The target is a ParB N-terminal domain-containing protein from Ruminococcus.

Target sequence: MNTPQFDLGAMLSAPQTAIQQIPCDQLKPYHNHKFELYSGERLEDMVASIKENGVLSPIIVQPIEDGYEILIGHNRWNASKLAGLPTVPAIVKTGLTEDEAEMYVIESNVMQRGAPFPVK

Starting minibinder sequence: SFEEEIAELERMLIIMMQLLAFFKQNADAADNPEEKRFFQQQFDEEKTAFLETGREYFRVKEELRRAQQ

A model of the two together, with the target as the first chain:
Amino acid sequence: MNTPQFDLGAMLSAPQTAIQQIPCDQLKPYHNHKFELYSGERLEDMVASIKENGVLSPIIVQPIEDGYEILIGHNRWNASKLAGLPTVPAIVKTGLTEDEAEMYVIESNVMQRGAPFPVK
Amino acid sequence: SFEEEIAELERMLIIMMQLLAFFKQNADAADNPEEKRFFQQQFDEEKTAFLETGREYFRVKEELRRAQQ
């Protein structure tokens, strides 16, 4: 039996937000931190998976004046565009403080590096 | 090295996320007002530590990126 998955979203806001399909061209990367997106084989594998299965876990976004800013899911967004999908399933979080949005981004960075992070 | 520092910060952040969940769950479950305030305070303090550690994590990642140019 696996350890329950950690979810900052459940701790910071009410968990009733419906999944929405948001056009890829209305999404923007998070403004304050640079993300290194997947490239090469890792990106190609994700694109292939999305073509076959769709995006299974919705991305997390917040509204901005001209669309939505991504908090979690930059690689899924990028791969969805490359897979030719017009929209991405997303959960829209409203009313986040700047600190709360940053907590989502920190979680995204830590969890999206893949397998456990050994000391090298 | 920057890589070792990044790995350590990631491990710290994972632990802090677990503590945040623990404090939130106990604050939500507490019926005793003093107990509830205790866990809410622990959550807030851990939130501050999580943000500080996350900002350090991003700073070190940027330093590694610049060193690789």

All structures and outcomes here are computed predictions, untested by experiment.

## Step 1: Position 43

The first change is phenylalanine 43 to tryptophan, in the binder's second helix, where Phe43 rests against target Met11. If it is introduced, predicted binding stays about the same. The larger ring still meets Met11, apparently adding little, and the starting design remains the parent sequence.

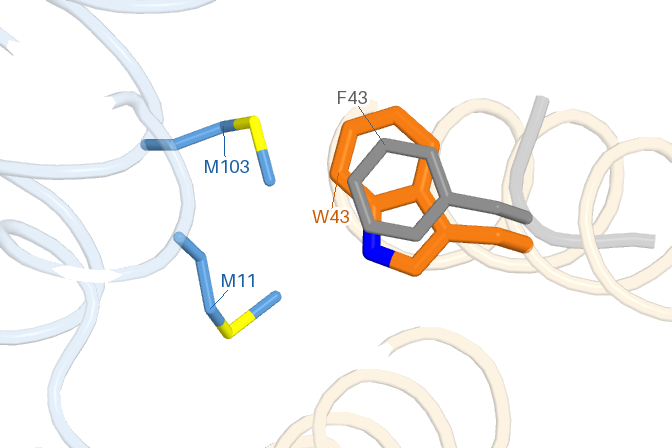
Phenylalanine 43 (gray) to tryptophan (orange), with target Met11 and Met103 (blue). In every panel, a dashed line is a polar contact in that particular model; a bond that most other predictions lack is treated as absent in the text.

## Step 2: Positions 20, 50 and 58

This step changes leucine 20 to phenylalanine, phenylalanine 50 to leucine and phenylalanine 58 to proline. Leu20 touches target Met11, Phe50 target Met103 and Ile106, and Phe58 target His33, Val105, Ile106 and Asn109. There is reason to expect far weaker binding, so the parent sequence stays. No reliable complex emerges. Proline may distort the second helix, though any of the three could be responsible.

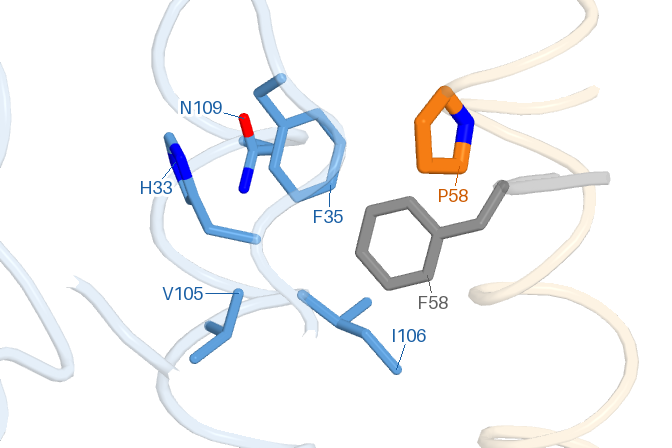
Phenylalanine 58 to proline, with target His33, Phe35, Val105, Ile106 and Asn109.

## Step 3: Position 7

Changing alanine 7 to arginine alters a first-helix site with no lasting target contact. When introduced, it has little effect on predicted binding and is dropped. Arginine finds no steady partner either, which probably explains the result.

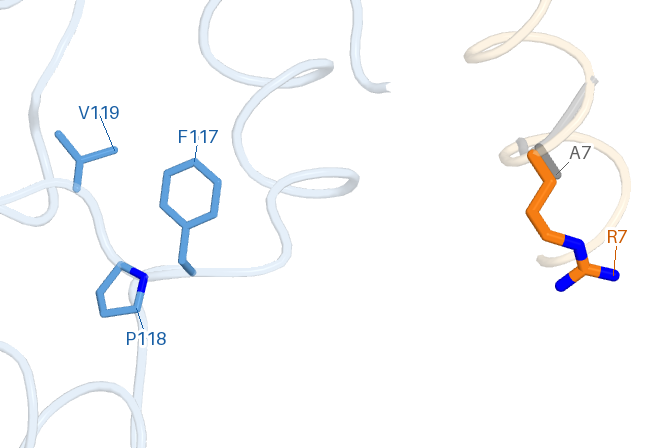
Alanine 7 to arginine, with target Phe117, Pro118 and Val119.

## Step 4: Position 4

Glutamate 4 to aspartate shortens another first-helix residue without a steady target partner. Carrying it, the binder forms a predicted interaction that roughly matches that of the parent sequence, which is retained. Asp4 keeps the charge and likewise appears uninvolved.

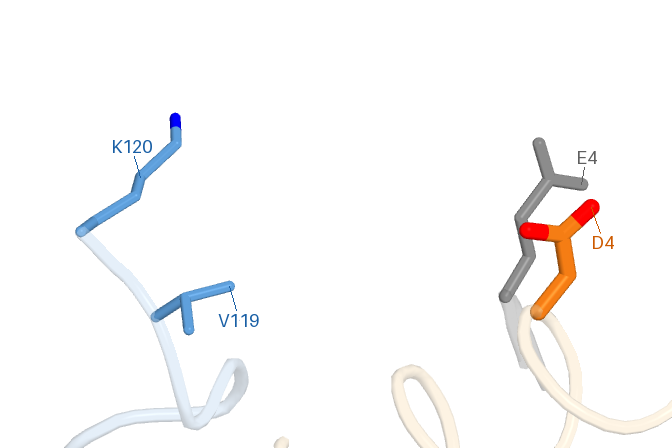
Glutamate 4 to aspartate, with target Val119 and Lys120.

## Step 5: Position 51

Leucine 51 to lysine replaces a second-helix residue lying against target Asp99, Glu102 and Met103. If it is introduced, predicted binding weakens greatly, so it is discarded. The binder's placement becomes uncertain. Despite the nearby acids, the site seems to favor leucine's nonpolar packing over a positive charge.

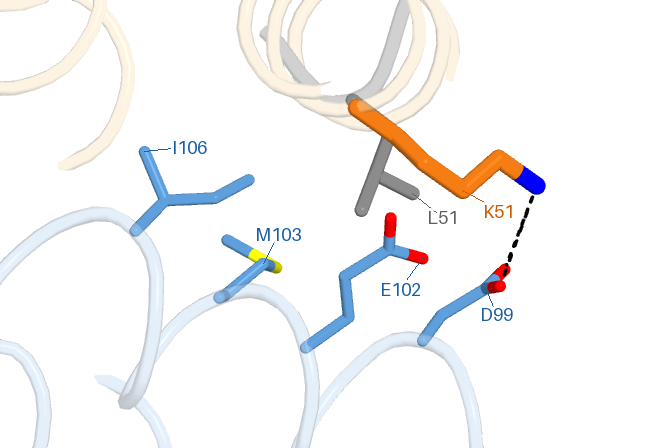
Leucine 51 to lysine, with target Asp99, Glu102, Met103 and Ile106.

## Step 6: Positions 10, 18 and 54

The changes are glutamate 10 to leucine, glutamine 18 to tyrosine and glycine 54 to leucine. Glu10 meets target Arg113, Gln18 has no steady partner, and Gly54 grazes target Ile106. Together they are expected to make binding much weaker, and are dropped. No dependable arrangement is found. Leu54 might crowd the target helix, but it is not tested alone.

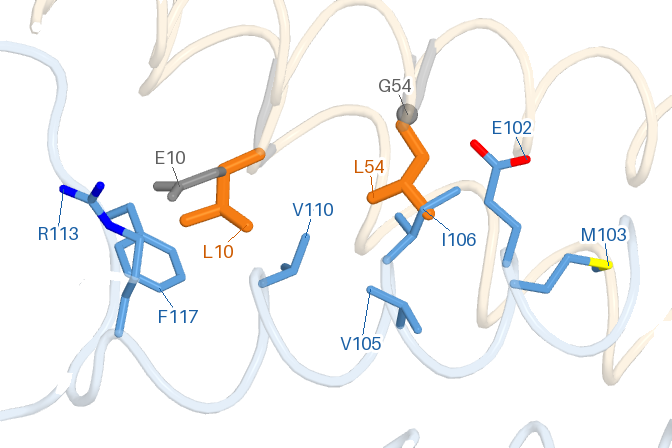
Glutamate 10 and glycine 54 to leucine, overlaid on the parent's pose, with target residues including Ile106, Val110 and Arg113.

## Step 7: Positions 10, 13 and 55

Next come glutamate 10 to threonine, leucine 13 to valine and arginine 55 to asparagine. Glu10 touches target Arg113, Leu13 touches target Ile106 and Val110, and Arg55 forms salt bridges with target Asp99 and Glu102. When introduced, these changes severely impair predicted binding and are set aside. The complex is poorly defined; lost charge pairing and reduced nonpolar bulk are both plausible causes.

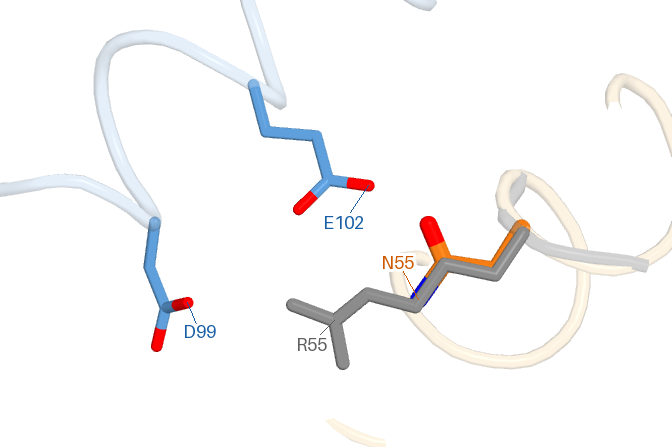
Arginine 55 to asparagine, overlaid on the parent's pose, with target Asp99 and Glu102.

## Step 8: Positions 7, 50 and 65

This step combines alanine 7 to valine, phenylalanine 50 to arginine and arginine 65 to asparagine. Only Phe50 steadily contacts the target, at Met103 and Ile106. Carrying all three, the binder forms a far weaker predicted interaction than the parent sequence, which stands. No clear binding mode remains, perhaps because arginine puts a charge against a nonpolar patch.

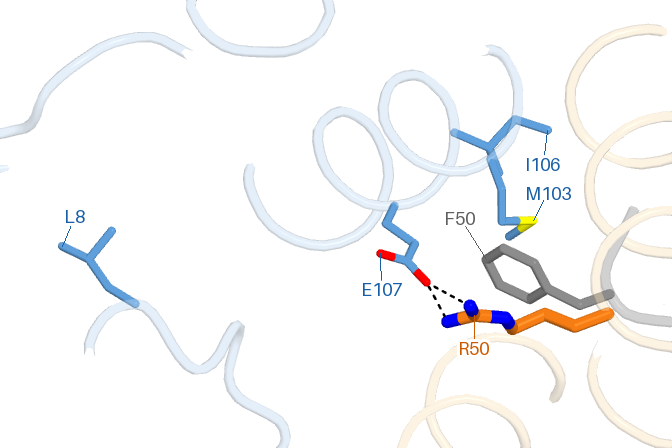
Phenylalanine 50 to arginine, with target Leu8, Met103, Ile106 and Glu107.

## Step 9: Position 61

Lysine 61 to glutamine alters a second-helix residue that hydrogen-bonds to target Asn109 and lies near target Arg113. If it is introduced, predicted binding improves, giving a new parent sequence. Gln61 keeps the hydrogen bond and probably relieves repulsion between positive charges. Binder Tyr57 also gains a hydrogen bond to Asn109, and binder Ala21 reaches target Met11.

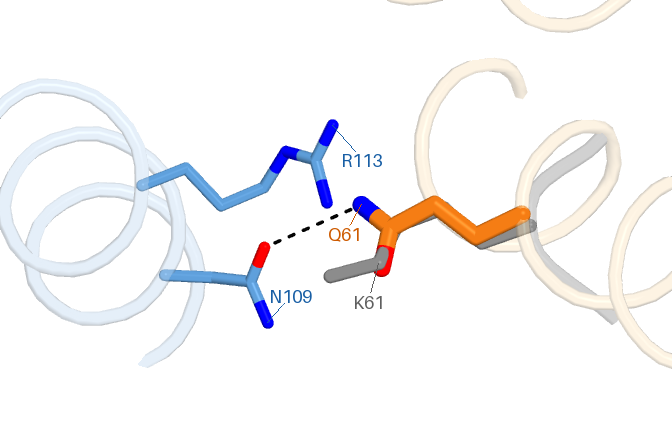
Lysine 61 to glutamine, with target Asn109 and Arg113.

## Step 10: Positions 43, 50 and 51

The changes are phenylalanine 43 to tryptophan, phenylalanine 50 to tyrosine and leucine 51 to tyrosine. Phe43 now brushes target Leu12, while Phe50 and Leu51 both lie against target Met103 and its neighbors. There is reason to expect far weaker binding, so the set is dropped. The binder cannot be placed reliably; the tyrosines may be too bulky or polar here.

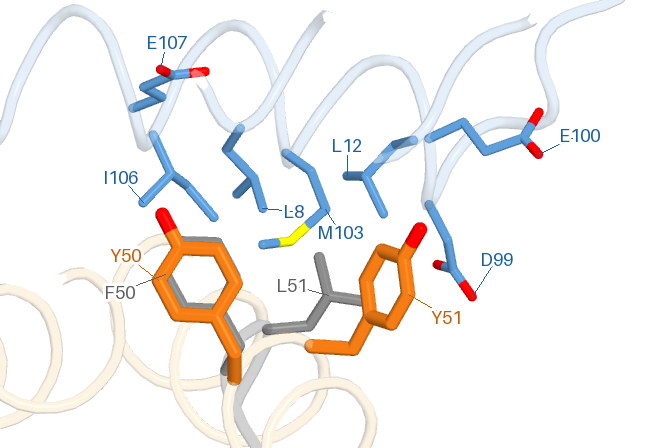
Phenylalanine 50 and leucine 51 to tyrosine, with target residues including Leu8, Asp99, Met103 and Ile106.

## Step 11: Positions 10, 43 and 57

This step joins glutamate 10 to leucine, phenylalanine 43 to tryptophan and tyrosine 57 to asparagine. Glu10 forms a salt bridge with target Arg113, Phe43 grazes target Leu12, and Tyr57 contacts target Asn109, Val110 and Arg113. When introduced, the changes improve predicted binding, and all enter the parent sequence.

Leu10 settles against target Val110 and Pro116, Trp43 meets target Met11 and Leu12, and Asn57 keeps the hydrogen bond to Asn109. Elsewhere in the binder, Leu20 gains target Phe6, Ala21 moves from Met11 to target Pro4, Lys24 hydrogen-bonds to Met11's backbone, and Met17 loses target Glu107. Added nonpolar packing may outweigh the lost salt bridge, though this step cannot divide the credit.

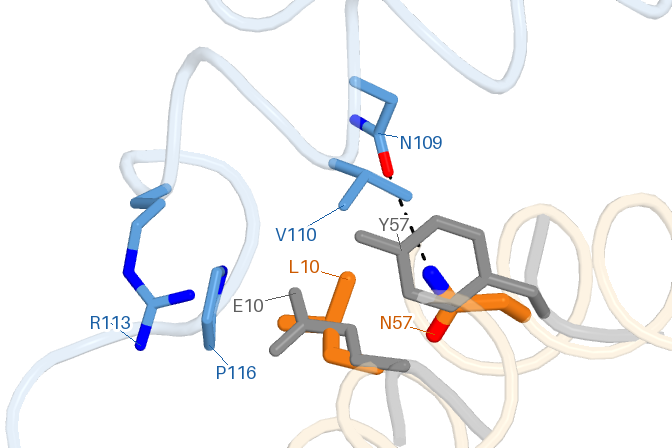
Glutamate 10 to leucine and tyrosine 57 to asparagine, with target Asn109, Val110, Arg113 and Pro116.

## Step 12: Positions 6, 55 and 61

Next are isoleucine 6 to valine, arginine 55 to glutamine and glutamine 61 to lysine. Ile6 lacks a steady partner, Arg55 pairs with target Asp99 and Glu102, and Gln61 hydrogen-bonds to target Asn109. If these are introduced, predicted binding weakens sharply, so the parent sequence stays. The complex is uncertain, but Gln55 cannot form salt bridges and Lys61 undoes step 9, so both may contribute.

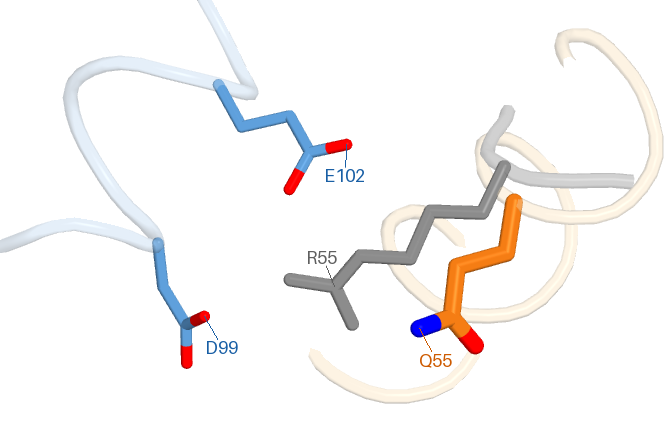
Arginine 55 to glutamine, overlaid on the parent's pose, with target Asp99 and Glu102.

## Step 13: Position 58

Phenylalanine 58 to histidine replaces the ring nestled among target His33, Val105, Ile106 and Asn109. There is reason to expect weaker binding, and the change is dropped. His58 only skims target Lys34, and binder Met17 loses contact with target Met111. The smaller, more polar ring probably fills this site poorly.

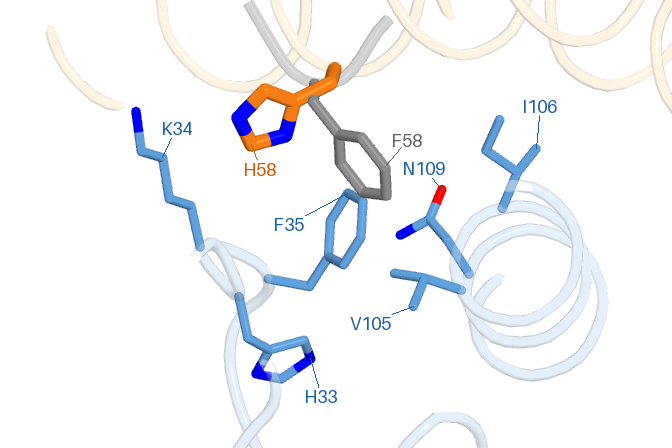
Phenylalanine 58 to histidine, with target His33, Lys34, Phe35, Val105, Ile106 and Asn109.

## Step 14: Position 57

Asparagine 57 to tyrosine restores the original residue where Asn57 hydrogen-bonds to target Asn109. When introduced, it impairs predicted binding, so asparagine stays. Tyrosine keeps the bond and adds packing against target Asn109 and Arg113, yet binder Ala21 and Gln25 lose target Pro4, and binder Trp43 loses target Met11. The ring may shift the whole binder, suggesting that Asn57 contributes to the gain in step 11.

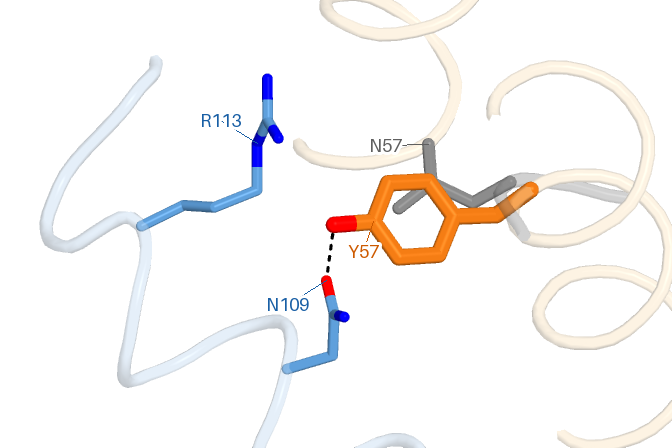
Asparagine 57 to tyrosine, with target Asn109 and Arg113.

## Step 15: Positions 10, 47 and 68

The changes are leucine 10 to phenylalanine, lysine 47 to proline and glutamine 68 to serine. Leu10 touches target Val110 and Pro116, Lys47 touches target Met103, and Gln68 has no steady contact. Carrying these, the binder forms a much weaker predicted interaction than the parent sequence, which is kept. No trustworthy placement results. Proline within the second helix is a likely cause, though Phe10 could also interfere.

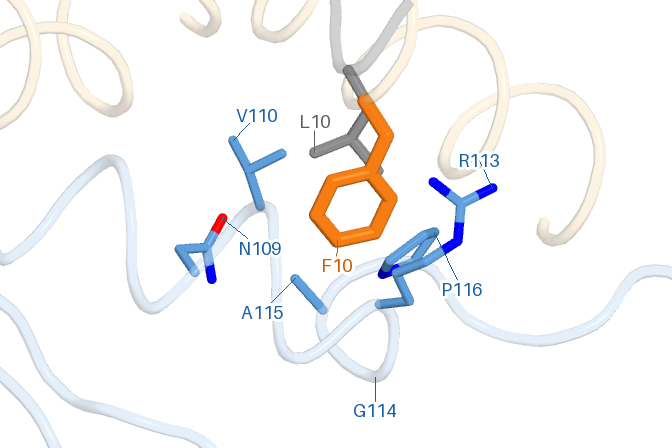
Leucine 10 to phenylalanine, overlaid on the parent's pose, with target residues including Val110, Arg113 and Pro116.

## Step 16: Position 25

Glutamine 25 to tyrosine alters a first-helix residue resting on target Pro4. If it is introduced, predicted binding improves, and it joins the parent sequence. Tyr25 has the same partner, so the contacts alone do not explain the gain, but aromatic rings often stack favorably on proline.

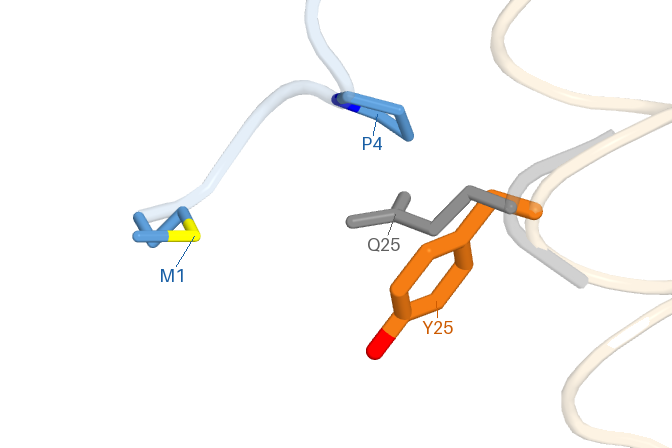
Glutamine 25 to tyrosine, with target Met1 and Pro4.

## Step 17: Position 65

Arginine 65 to serine shortens a second-helix residue that brushes target Lys34 and Glu36. There is reason to expect binding that is neither appreciably stronger nor weaker, so arginine stays. Ser65 makes no lasting contact, suggesting that those glancing interactions matter little.

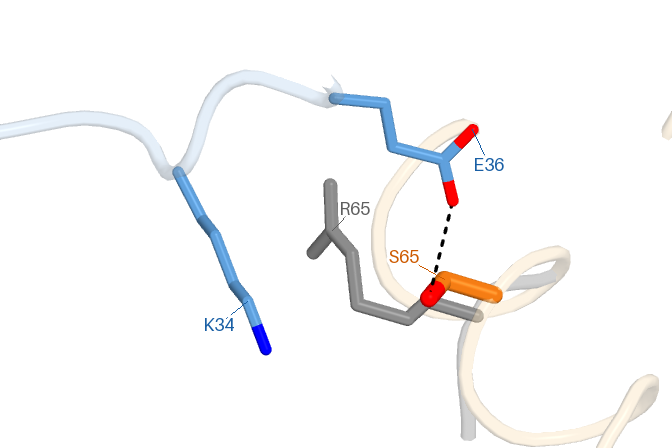
Arginine 65 to serine, with target Lys34 and Glu36.

## The resulting design

The best design comes from step 16. It carries Leu10, Tyr25, Trp43, Asn57 and Gln61, and is predicted to bind far better than the start, through a confidently modelled interface.

Final sequence: SFEEEIAELLRMLIIMMQLLAFFKYNADAADNPEEKRFFQQQWDEEKTAFLETGRENFRVQEELRRAQQ

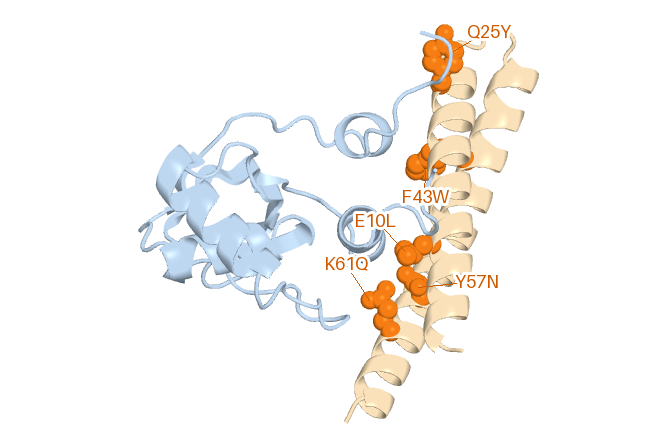
The final complex, with the target pale blue, the binder pale orange and the changed side chains as orange spheres.

The predictions favor a nonpolar binder face against target Met103, Ile106 and Val110, supplied by Leu10, Leu13, Ile14, Met17, Phe50, Leu51 and Phe58. Single changes support leucine at 51 and phenylalanine at 58 most directly. Around this face, they favor tyrosine at 25 against target Pro4, and neutral amides at 57 and 61 that hydrogen-bond to target Asn109. Binder Arg55 pairs with target Asp99 and Glu102 and appears worth keeping, although it is only replaced alongside other changes. Binder Trp43 reaches target Leu12 but shows no benefit alone.

The predictions disfavor lysine at binder positions 51 and 61, histidine at 58 and tyrosine at 57. More tentatively, the combined changes argue against proline in the second helix, added bulk at 54 and replacing the phenylalanine at 50.